A protein surface built from helices and loops poses a mixed chemical problem: a binder must cover exposed nonpolar side chains while finding partners for the polar and charged groups that it shields from water. The target here was such a surface on archosaur baculoviral IAP repeat containing 5 (survivin), and the binder was an antibody Fv. All structures, and every gain, loss or neutral effect described, were computed rather than measured.

Target sequence: MLLKELGSASKLLSDFKDMYEYENRLKTFTNWPFRENCKCTPENMAKAGFVHCPDENEPDVVKCFFCLIELEGWEPNDDPWNEHIKRYNCGFLALTKPFDDLTMEEYYMLEMTRLRTFLVSVNQIILI

Starting design: VH: QITLKESGPTLVKPTQTLTLTCTFSGFSLSTGGVLVSWIRQPPGKALEWLASIFWEDVKLYNPSLKSRLTVTKDTSKNQVVLTMTNMDPVDTATYYCARTEWLNLAYWGQGTLVTVSS VL: DIQMTQSPSSLSTSVGDRVTITCRASQDIIFNVAWYQQKPGKAPKLLIYDAAILQSGVASRFSGSGSGTDFTFTISSLQPEDVATYFCQQNFGVEGTFGQGTKLEIK

The two are predicted to dock like this:
């Protein structure tokens, strides 16, 4: 049981690492309900660090790959970037240059922050 | 080298509107992720956040003061402007502008003391 | 609204002593705490960010620890130049709430 839980947690952490790439986040929005005449387009959702995490009853659930914030209840005029930063001062949104232009030191700082966020979440689950 | 400097009146009468300008160098608000904040500190008291502005033109305000505050930017002049209406003697404070590095206010102006009295 | 309750409000101790200042957040803020030093008539100076990471150019006698709601700032061996007011700040939200400060003096 513990080895399976550690394996699942390791896979989740690894899968979200791939979400540093904008195109990989954008691909998660194939069935996203808002596409035109709205601010919360798939493109703007992906720019704001979100991945689409729908379930049967809630088709508009998104999660930030970096800070793990989960948001739902989107309306057409909601700006994904603004809704994200209003709720949490996310390190991904604080980047001052394109992800591809980061130094290795800057990239490792991001990964350490993402890992710390993940470990806090895993520790809370284990304590339950 | 990143620097910020506050400018504006140092004495304001009650009910008047305060306008403060933050002039900065070594960065641009057109660069993604950049956040500039206004913070004040009454003499001998805690720092209080007033407003923040991003390159995306996102503006966030302290809810208790929101009706009195406006923040704007002029990217071509490297300036951020704070306007605070209906000044009162309790608003006497040193006013700072500051910029984030990562998530934290790493770069501060020297501050400007604004006294509100008749 | 995230409140930061800082203690003590003032502290008087001797050169070479260990200094400990604490902050408690009104909600879980993970590791989103920064610590600042402010000398009279000067702007605050960032010392510690992400609860425990030393800002570049800051002396190694300064350190921070904690997560969740309880955070600690430590000066391992107080120096005369460390006389200042120290503030914690949550940066979980952009509003960046500050603690009320701790005035540090030398006996």
């Amino acid at each position: 049981m513990l080895l399976k839980e550690l394996g699942s947690a390791s896979k989740l952490l690894s899968d979200f690492k791939d979400m540093y790439e904008y195109e990989n986040r954008l691909k998660t929005f194939t069935n996203w309900p808002f596409r035109e005449n709205c601010k919360c387009t798939p493109e703007n959702m992906a720019k704001a660090g979100f991945v689409h995490c729908p379930d049967e009853n809630e088709p508009d659930v998104v999660k930030c790959f970096f800070c793990l914030i989960e948001l739902e209840g989107w309306e057409p005029n909601d700006d994904p970037w603004n809704e994200h930063i209003k709720r949490y001062n996310c390190g991904f949104l604080a980047l001052t240059k394109p992800f591809d232009d980061l130094t290795m030191e800057e990239y490792y700082m991001l990964e350490m922050t993402r890992l710390r966020t993940f470990l806090v979440s895993v520790n809370q689950i284990i304590l339950i | 080298q990143i620097t910020l400097k506050e400018s504006g009146p140092t004495l304001v009468k009650p009910t008047q509107t305060l306008t403060l300008t933050c002039t900065f160098s070594g960065f641009s608000l057109s660069t993604g992720g950049v956040l500039v904040s206004w913070i004040r500190q009454p003499p001998g008291k805690a720092l209080e956040w007033l407003a923040s502005i991003f390159w995306e033109d996102v503006k966030l305000y302290n809810p208790s003061l929101k009706s009195r505050l406006t923040v704007t930017k002029d990217t071509s002049k490297n300036q951020v402007v704070l306007t605070m209406t209906n000044m009162d003697p309790v608003d006497t404070a040193t006013y700072y502008c500051a910029r984030t590095e990562w998530l934290n206010l790493a770069y501060w102006g020297q501050g400007t003391l604004v006294t509100v009295s008749s | 609204d995230i409140q930061m309750t800082q203690s003590p409000s003032s502290l008087s101790t001797s050169v070479g002593d260990r200094v400990t200042i604490t902050c408690r957040a009104s909600q879980d803020i993970i590791f989103n705490v920064a610590w600042y030093q402010q000398k009279p008539g000067k702007a605050p100076k960032l010392l510690i960010y992400d609860a425990a990471i030393l800002q570049s150019g800051v002396a190694s006698r300064f350190s921070g620890s904690g997560s969740g709601t309880d955070f600690t700032f430590t000066i391992s061996s107080l120096q005369p130049e460390d006389v200042a007011t120290y503030f914690c700040q949550q940066n979980f939200g952009v509003e960046g709430t500050f603690g009320q400060g701790t005035k540090l003096e030398i006996k």

Binder residues are marked HC (heavy chain) or LC (light chain) and numbered sequentially along each chain. Each variant was made from, and compared with, the best design so far.

## Variant 1: LC G93R

LC Gly93, in CDR-L3, only grazed target Asn89. The G93R variant showed reduced predicted binding and was set aside. It could not be placed reliably on the target, so no contacts explained why exchanging glycine for a long, charged side chain was unfavorable in this background.

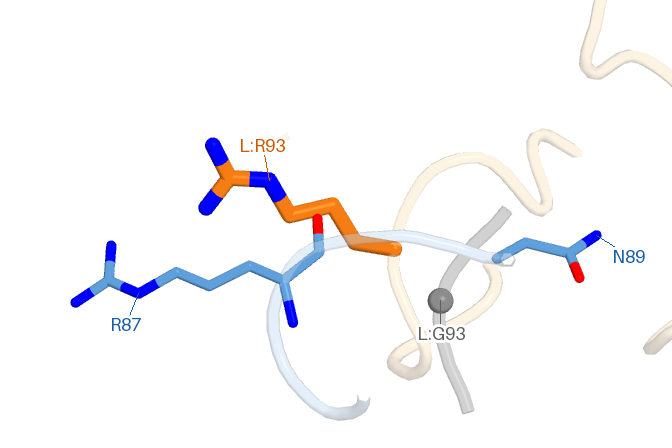
LC G93R is shown with the old residue in gray, the new side chain in orange, and target Arg87 and Asn89 in blue. Throughout, dashed lines are the polar contacts of just the one model drawn; a bond that most other predictions lack is treated as absent in the text.

## Variant 2: HC W55Y + HC W102L

HC Trp55 (CDR-H2) rested against target Trp81, while HC Trp102 (CDR-H3) covered target Phe66, Gly91, Met109, Leu110 and Thr113. With W55Y + W102L, predicted binding deteriorated, and both tryptophans were retained. The bound arrangement was uncertain. Leucine probably could not fill the broad, largely nonpolar patch occupied by the indole ring, although neither substitution was tested alone.

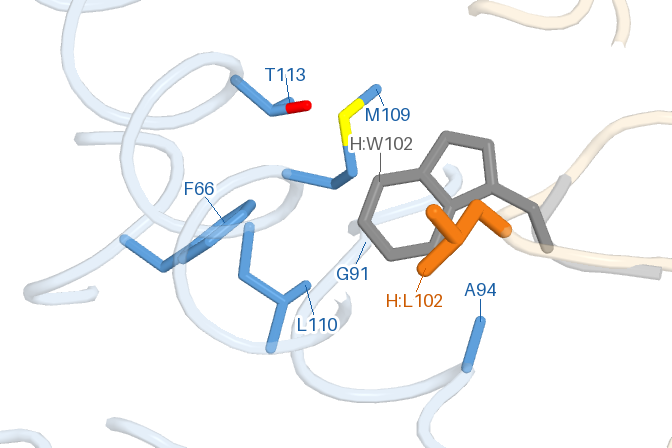
HC W102L is shown among target Phe66, Gly91, Ala94, Met109, Leu110 and Thr113.

## Variant 3: LC I30M + LC D50N

LC Ile30 (CDR-L1) lay against target Val120, and LC Asp50 (CDR-L2) brushed target Thr113 and Arg116. I30M + D50N made for a far worse predicted binder and was dropped. The pair introduced a more flexible side chain and removed a charge, but without a dependable model of the complex, the size of the loss remained unexplained.

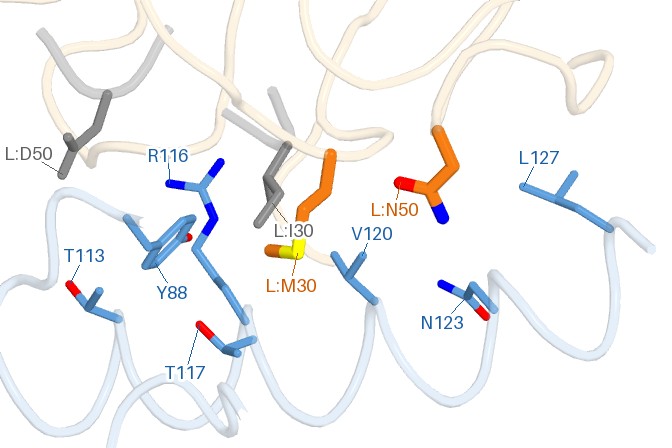
LC I30M and LC D50N are shown with target residues including Tyr88, Thr113, Arg116 and Val120.

## Variant 4: HC V58L + LC A52D

HC Val58 (CDR-H2) touched target Asn82, whereas LC Ala52 (CDR-L2) had no consistent partner. The V58L + A52D variant was predicted to bind more strongly and became the best design so far. HC Leu58 still met Asn82, and LC Asp52 formed a salt bridge with target Arg116. That charge pairing may have helped, though the leucine could also have contributed. The gain came despite the loss of two contacts: the backbone hydrogen bond between HC Gly33 and target Leu95, and the packing of HC Trp55 against target Trp81.

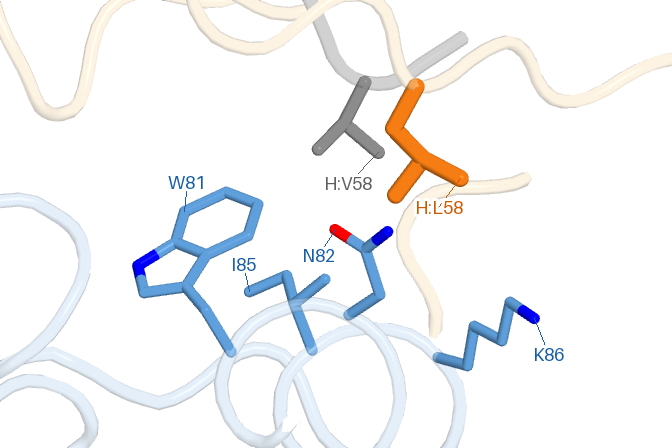
HC V58L is shown beside target Trp81, Asn82, Ile85 and Lys86.

## Variant 5: HC L35R + HC L60F

Neither HC Leu35 (CDR-H1) nor HC Leu60 (CDR-H2) held a stable target contact at this stage. The binder bearing L35R + L60F far outperformed the best design so far in predicted binding, and both substitutions were carried forward. HC Arg35 hydrogen-bonded to target Asn89 and HC Phe60 lay against target Lys86, while LC Phe31 lost contact with target Thr117. Both larger side chains probably bridged gaps, arginine with a far-reaching hydrogen-bond donor and phenylalanine with a flat face suited to lysine's hydrocarbon stem.

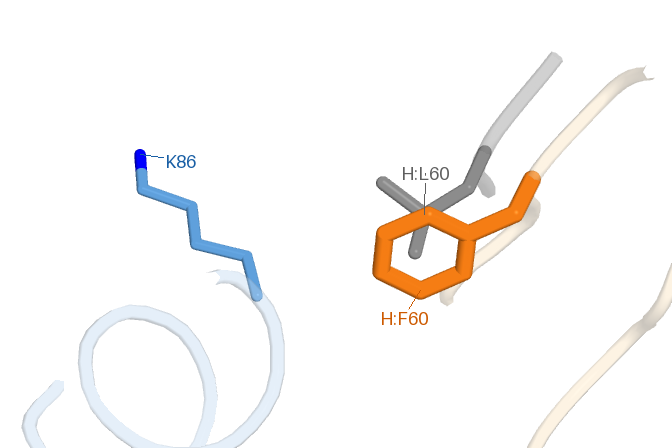
HC L60F is shown next to target Lys86.

## Variant 6: HC L103I + LC D52Q

HC Leu103 (CDR-H3) sat against target Asn89 and Gly91, and LC Asp52 was paired with target Arg116. When evaluated, L103I + D52Q was predicted to bind more weakly than the best design so far and was not kept. HC Ile103 retained Asn89 but lost Gly91, and neutral LC Gln52 made only a glancing contact with Arg116. The missing salt bridge, the reduced packing or both could have been responsible.

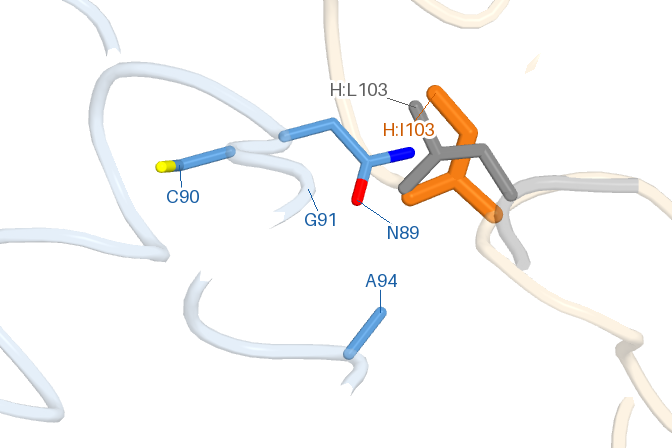
HC L103I is shown with target Asn89, Cys90, Gly91 and Ala94.

## Variant 7: HC R35N

HC Arg35 supplied a hydrogen bond from CDR-H1 to target Asn89. The R35N variant showed reduced computed binding, so arginine stayed. HC Asn35 made no lasting contact, probably because it was too short to reach, despite being able to donate hydrogen bonds. This single substitution supported a contribution from the arginine itself.

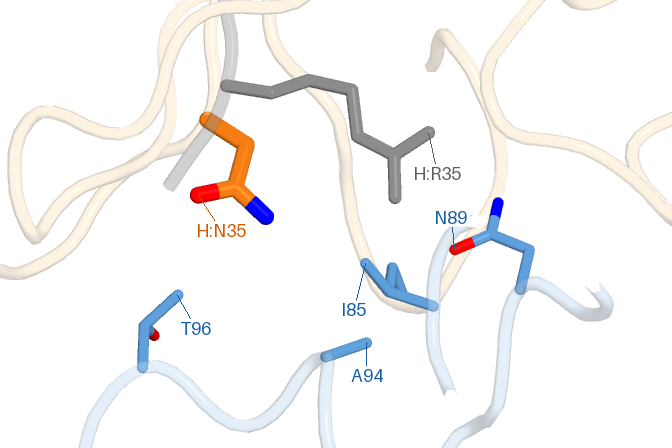
HC R35N is shown with target Ile85, Asn89, Ala94 and Thr96.

## Variant 8: HC L103I + LC F92L

HC Leu103 contacted target Asn89 and Gly91, while LC Phe92 (CDR-L3) packed against target Tyr88 and shared a backbone hydrogen bond with Asn89. With L103I + F92L, modelled binding deteriorated, and the pair was discarded. LC Leu92 preserved both interactions, but HC Ile103 again lost Gly91. The recurrence suggested that branching close to the backbone fitted poorly there, although a cost from removing the LC aromatic ring could not be excluded.

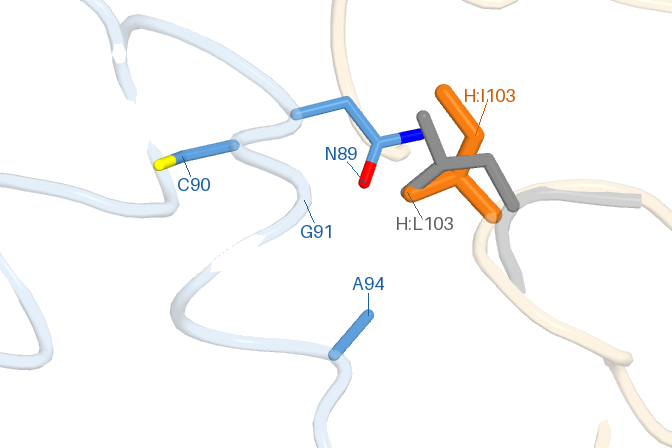
HC L103I is shown near target Asn89, Cys90, Gly91 and Ala94.

## Variant 9: HC R99K + LC F92Y

HC Arg99 (CDR-H3) only skimmed target Thr96, and LC Phe92 engaged target Tyr88 and Asn89. R99K + F92Y made for an essentially unchanged predicted binder and was not adopted. HC Lys99 had no regular partner, and LC Tyr92 kept both the packing and the backbone hydrogen bond. These conservative exchanges apparently preserved what mattered, giving up only a marginal contact.

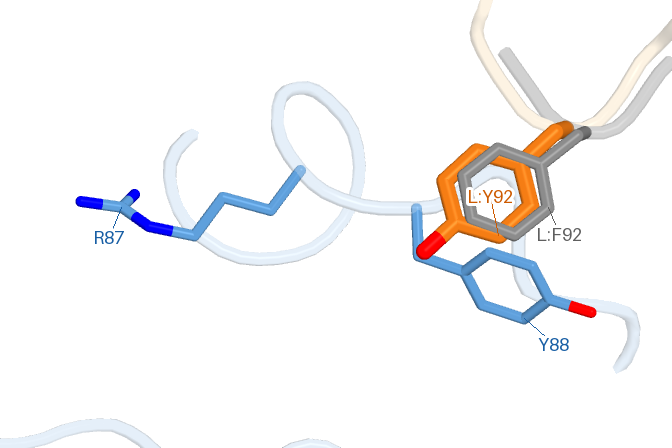
LC F92Y is shown beside target Arg87 and Tyr88.

## Variant 10: LC D50R + LC V94L

LC Asp50 hydrogen-bonded through its backbone to target Arg116, and LC Val94 (CDR-L3) touched target Ile85. The D50R + V94L variant was predicted to bind far less strongly and was rejected. Both contacts persisted, and LC Arg50 added packing against target Thr113. Elsewhere, HC Leu103 gained target Ala94 and HC Trp102 lost target Gly91. These shifts did not readily explain so large a decline. Repulsion between the new arginine and Arg116 was a plausible cause, but V94L was not ruled out.

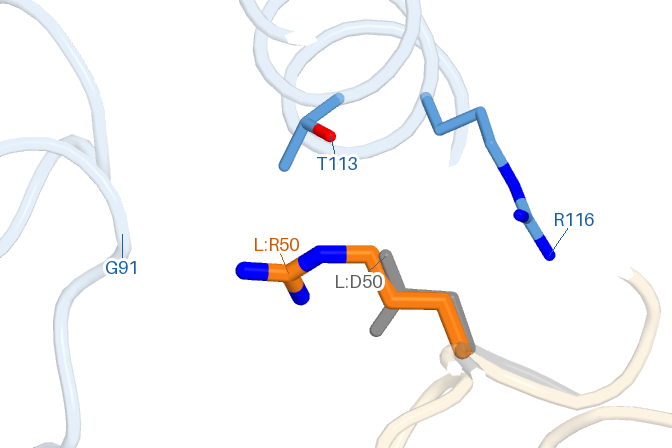
LC D50R is shown with target Gly91, Thr113 and Arg116.

## Variant 11: LC D28Y + LC D50Q

LC Asp28 (CDR-L1) hydrogen-bonded to target Gln124, as the backbone of LC Asp50 did to target Arg116. The binder bearing D28Y + D50Q was predicted to perform like the best design so far, which was retained. LC Tyr28 traded the hydrogen bond for packing against target Val120 and Gln124. LC Gln50 kept the backbone bond and added a hydrogen bond to target Thr113. Neither negative charge seemed essential, though gains and losses may have cancelled.

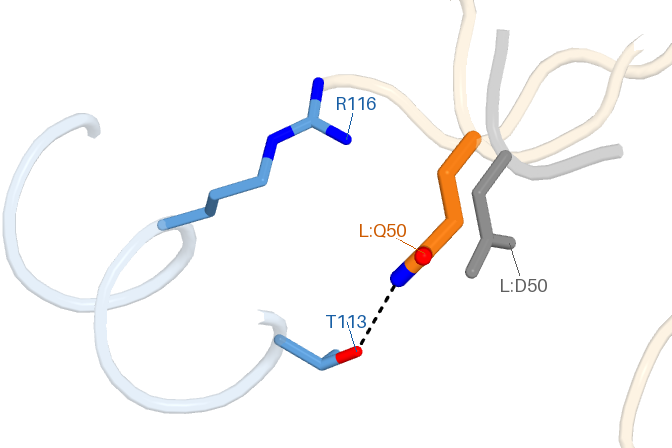
LC D50Q is shown next to target Thr113 and Arg116.

## Variant 12: LC A51F + LC F92H

LC Ala51 (CDR-L2) lightly contacted target Arg116, and LC Phe92 lay along target Tyr88 and Asn89. On evaluation, A51F + F92H was computed to bind much more weakly than the best design so far and was dropped. No trustworthy bound structure emerged. A bulky ring at LC position 51 may have crowded its loop, or the more polar histidine may have suited Tyr88 poorly.

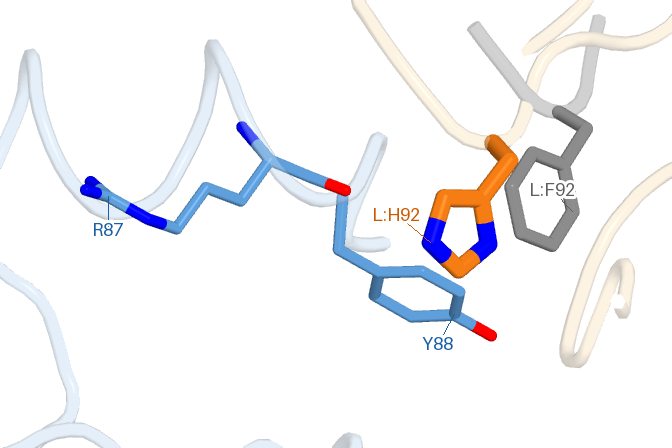
LC F92H is shown with target Arg87 and Tyr88.

## Variant 13: HC L58Y + LC D52E

HC Leu58 rested on target Asn82, and LC Asp52 formed the salt bridge to target Arg116. The L58Y + D52E variant showed roughly unchanged predicted binding and was not carried forward. HC Tyr58 hydrogen-bonded to target Asp79 and packed against it, Trp81 and Asn82. LC Glu52 kept the salt bridge and also lay against Arg116. The added contacts brought no evident benefit, perhaps because ordering and desolvating larger side chains offset them.

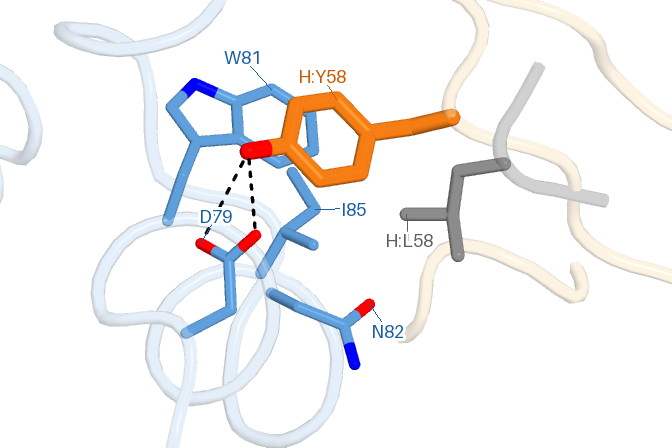
HC L58Y is shown among target Asp79, Trp81, Asn82 and Ile85.

## Variant 14: LC G93R

LC Gly93 still made only faint contact with target Asn89. With G93R, predicted binding improved, and the variant became the best design so far. LC Arg93 hydrogen-bonded to the backbone of target Arg87, presumably by reaching its carbonyl oxygen. The same substitution had been unfavorable in variant 1, so its effect depended on the background. The substitutions adopted in between may have steadied the interface enough for this bond to form.

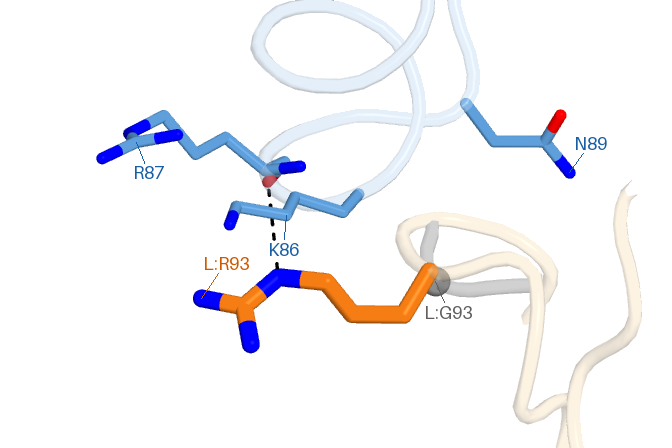
LC G93R is shown with target Lys86, Arg87 and Asn89.

## Variant 15: LC I30F

LC Ile30 now contacted both target Tyr88 and Val120. I30F made for a binder of about the same predicted strength, and isoleucine was kept. LC Phe30 touched the same residues, and neighboring LC Phe31 gained contact with Val120. Isoleucine probably already covered this nonpolar patch adequately.

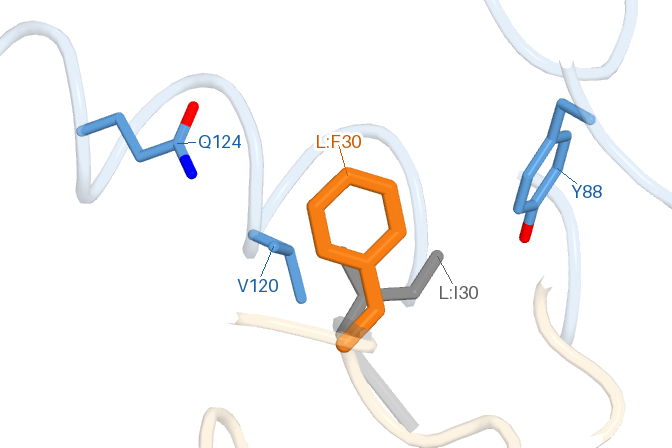
LC I30F is shown beside target Tyr88, Val120 and Gln124.

## The final design and the target's preferences

Variant 14 was the best overall, with a confidently modelled interface and far better predicted binding than the starting design. It carried HC L35R + HC V58L + HC L60F + LC A52D + LC G93R.

Final design: VH: QITLKESGPTLVKPTQTLTLTCTFSGFSLSTGGVRVSWIRQPPGKALEWLASIFWEDLKFYNPSLKSRLTVTKDTSKNQVVLTMTNMDPVDTATYYCARTEWLNLAYWGQGTLVTVSS VL: DIQMTQSPSSLSTSVGDRVTITCRASQDIIFNVAWYQQKPGKAPKLLIYDADILQSGVASRFSGSGSGTDFTFTISSLQPEDVATYFCQQNFRVEGTFGQGTKLEIK

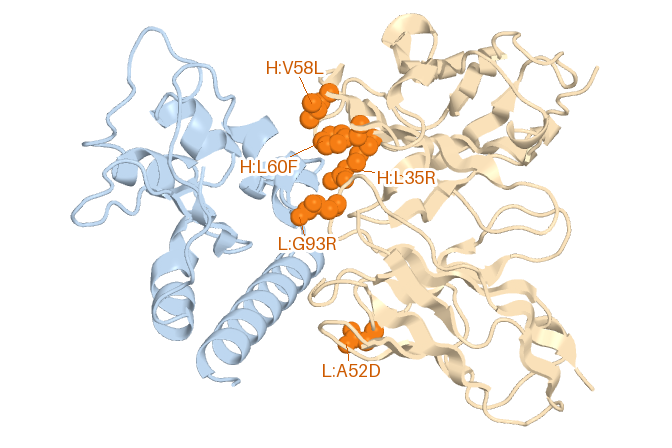
The final complex is shown with the target in pale blue, the binder in pale orange, and side chains that differ from the start as orange spheres.

The predictions favored a binder that surrounded the target's Tyr88 and Asn89 loop with hydrogen bonds. HC Arg35 and the backbones of LC Asn91 and LC Phe92 engaged Asn89, and LC Asn32 engaged Tyr88. Once the other substitutions were present, arginine was also favored at LC 93, reaching the backbone of target Arg87. Opposite target Arg116, an acidic residue at LC 52 appeared useful, with aspartate or glutamate supplying the salt bridge.

Around these polar contacts, the predictions favored hydrophobic coverage: tryptophan at HC 102 over target Phe66, Gly91, Leu110 and Thr113, with leucine at HC 103 beside it. HC Phe54, Trp55, Leu58 and Phe60 lined the target helix from Trp81 to Lys86. Isoleucine or phenylalanine served at LC 30, and phenylalanine or tyrosine at LC 92.

The predictions disfavored shortening HC Arg35 to asparagine. Less certainly, because they were tested only in pairs, changes to avoid included shrinking the HC tryptophans, isoleucine at HC 103, methionine at LC 30, arginine or asparagine at LC 50, bulk at LC 51, loss of charge at LC 52, and leucine or histidine at LC 92. Additional contacts alone did not reliably improve predicted binding.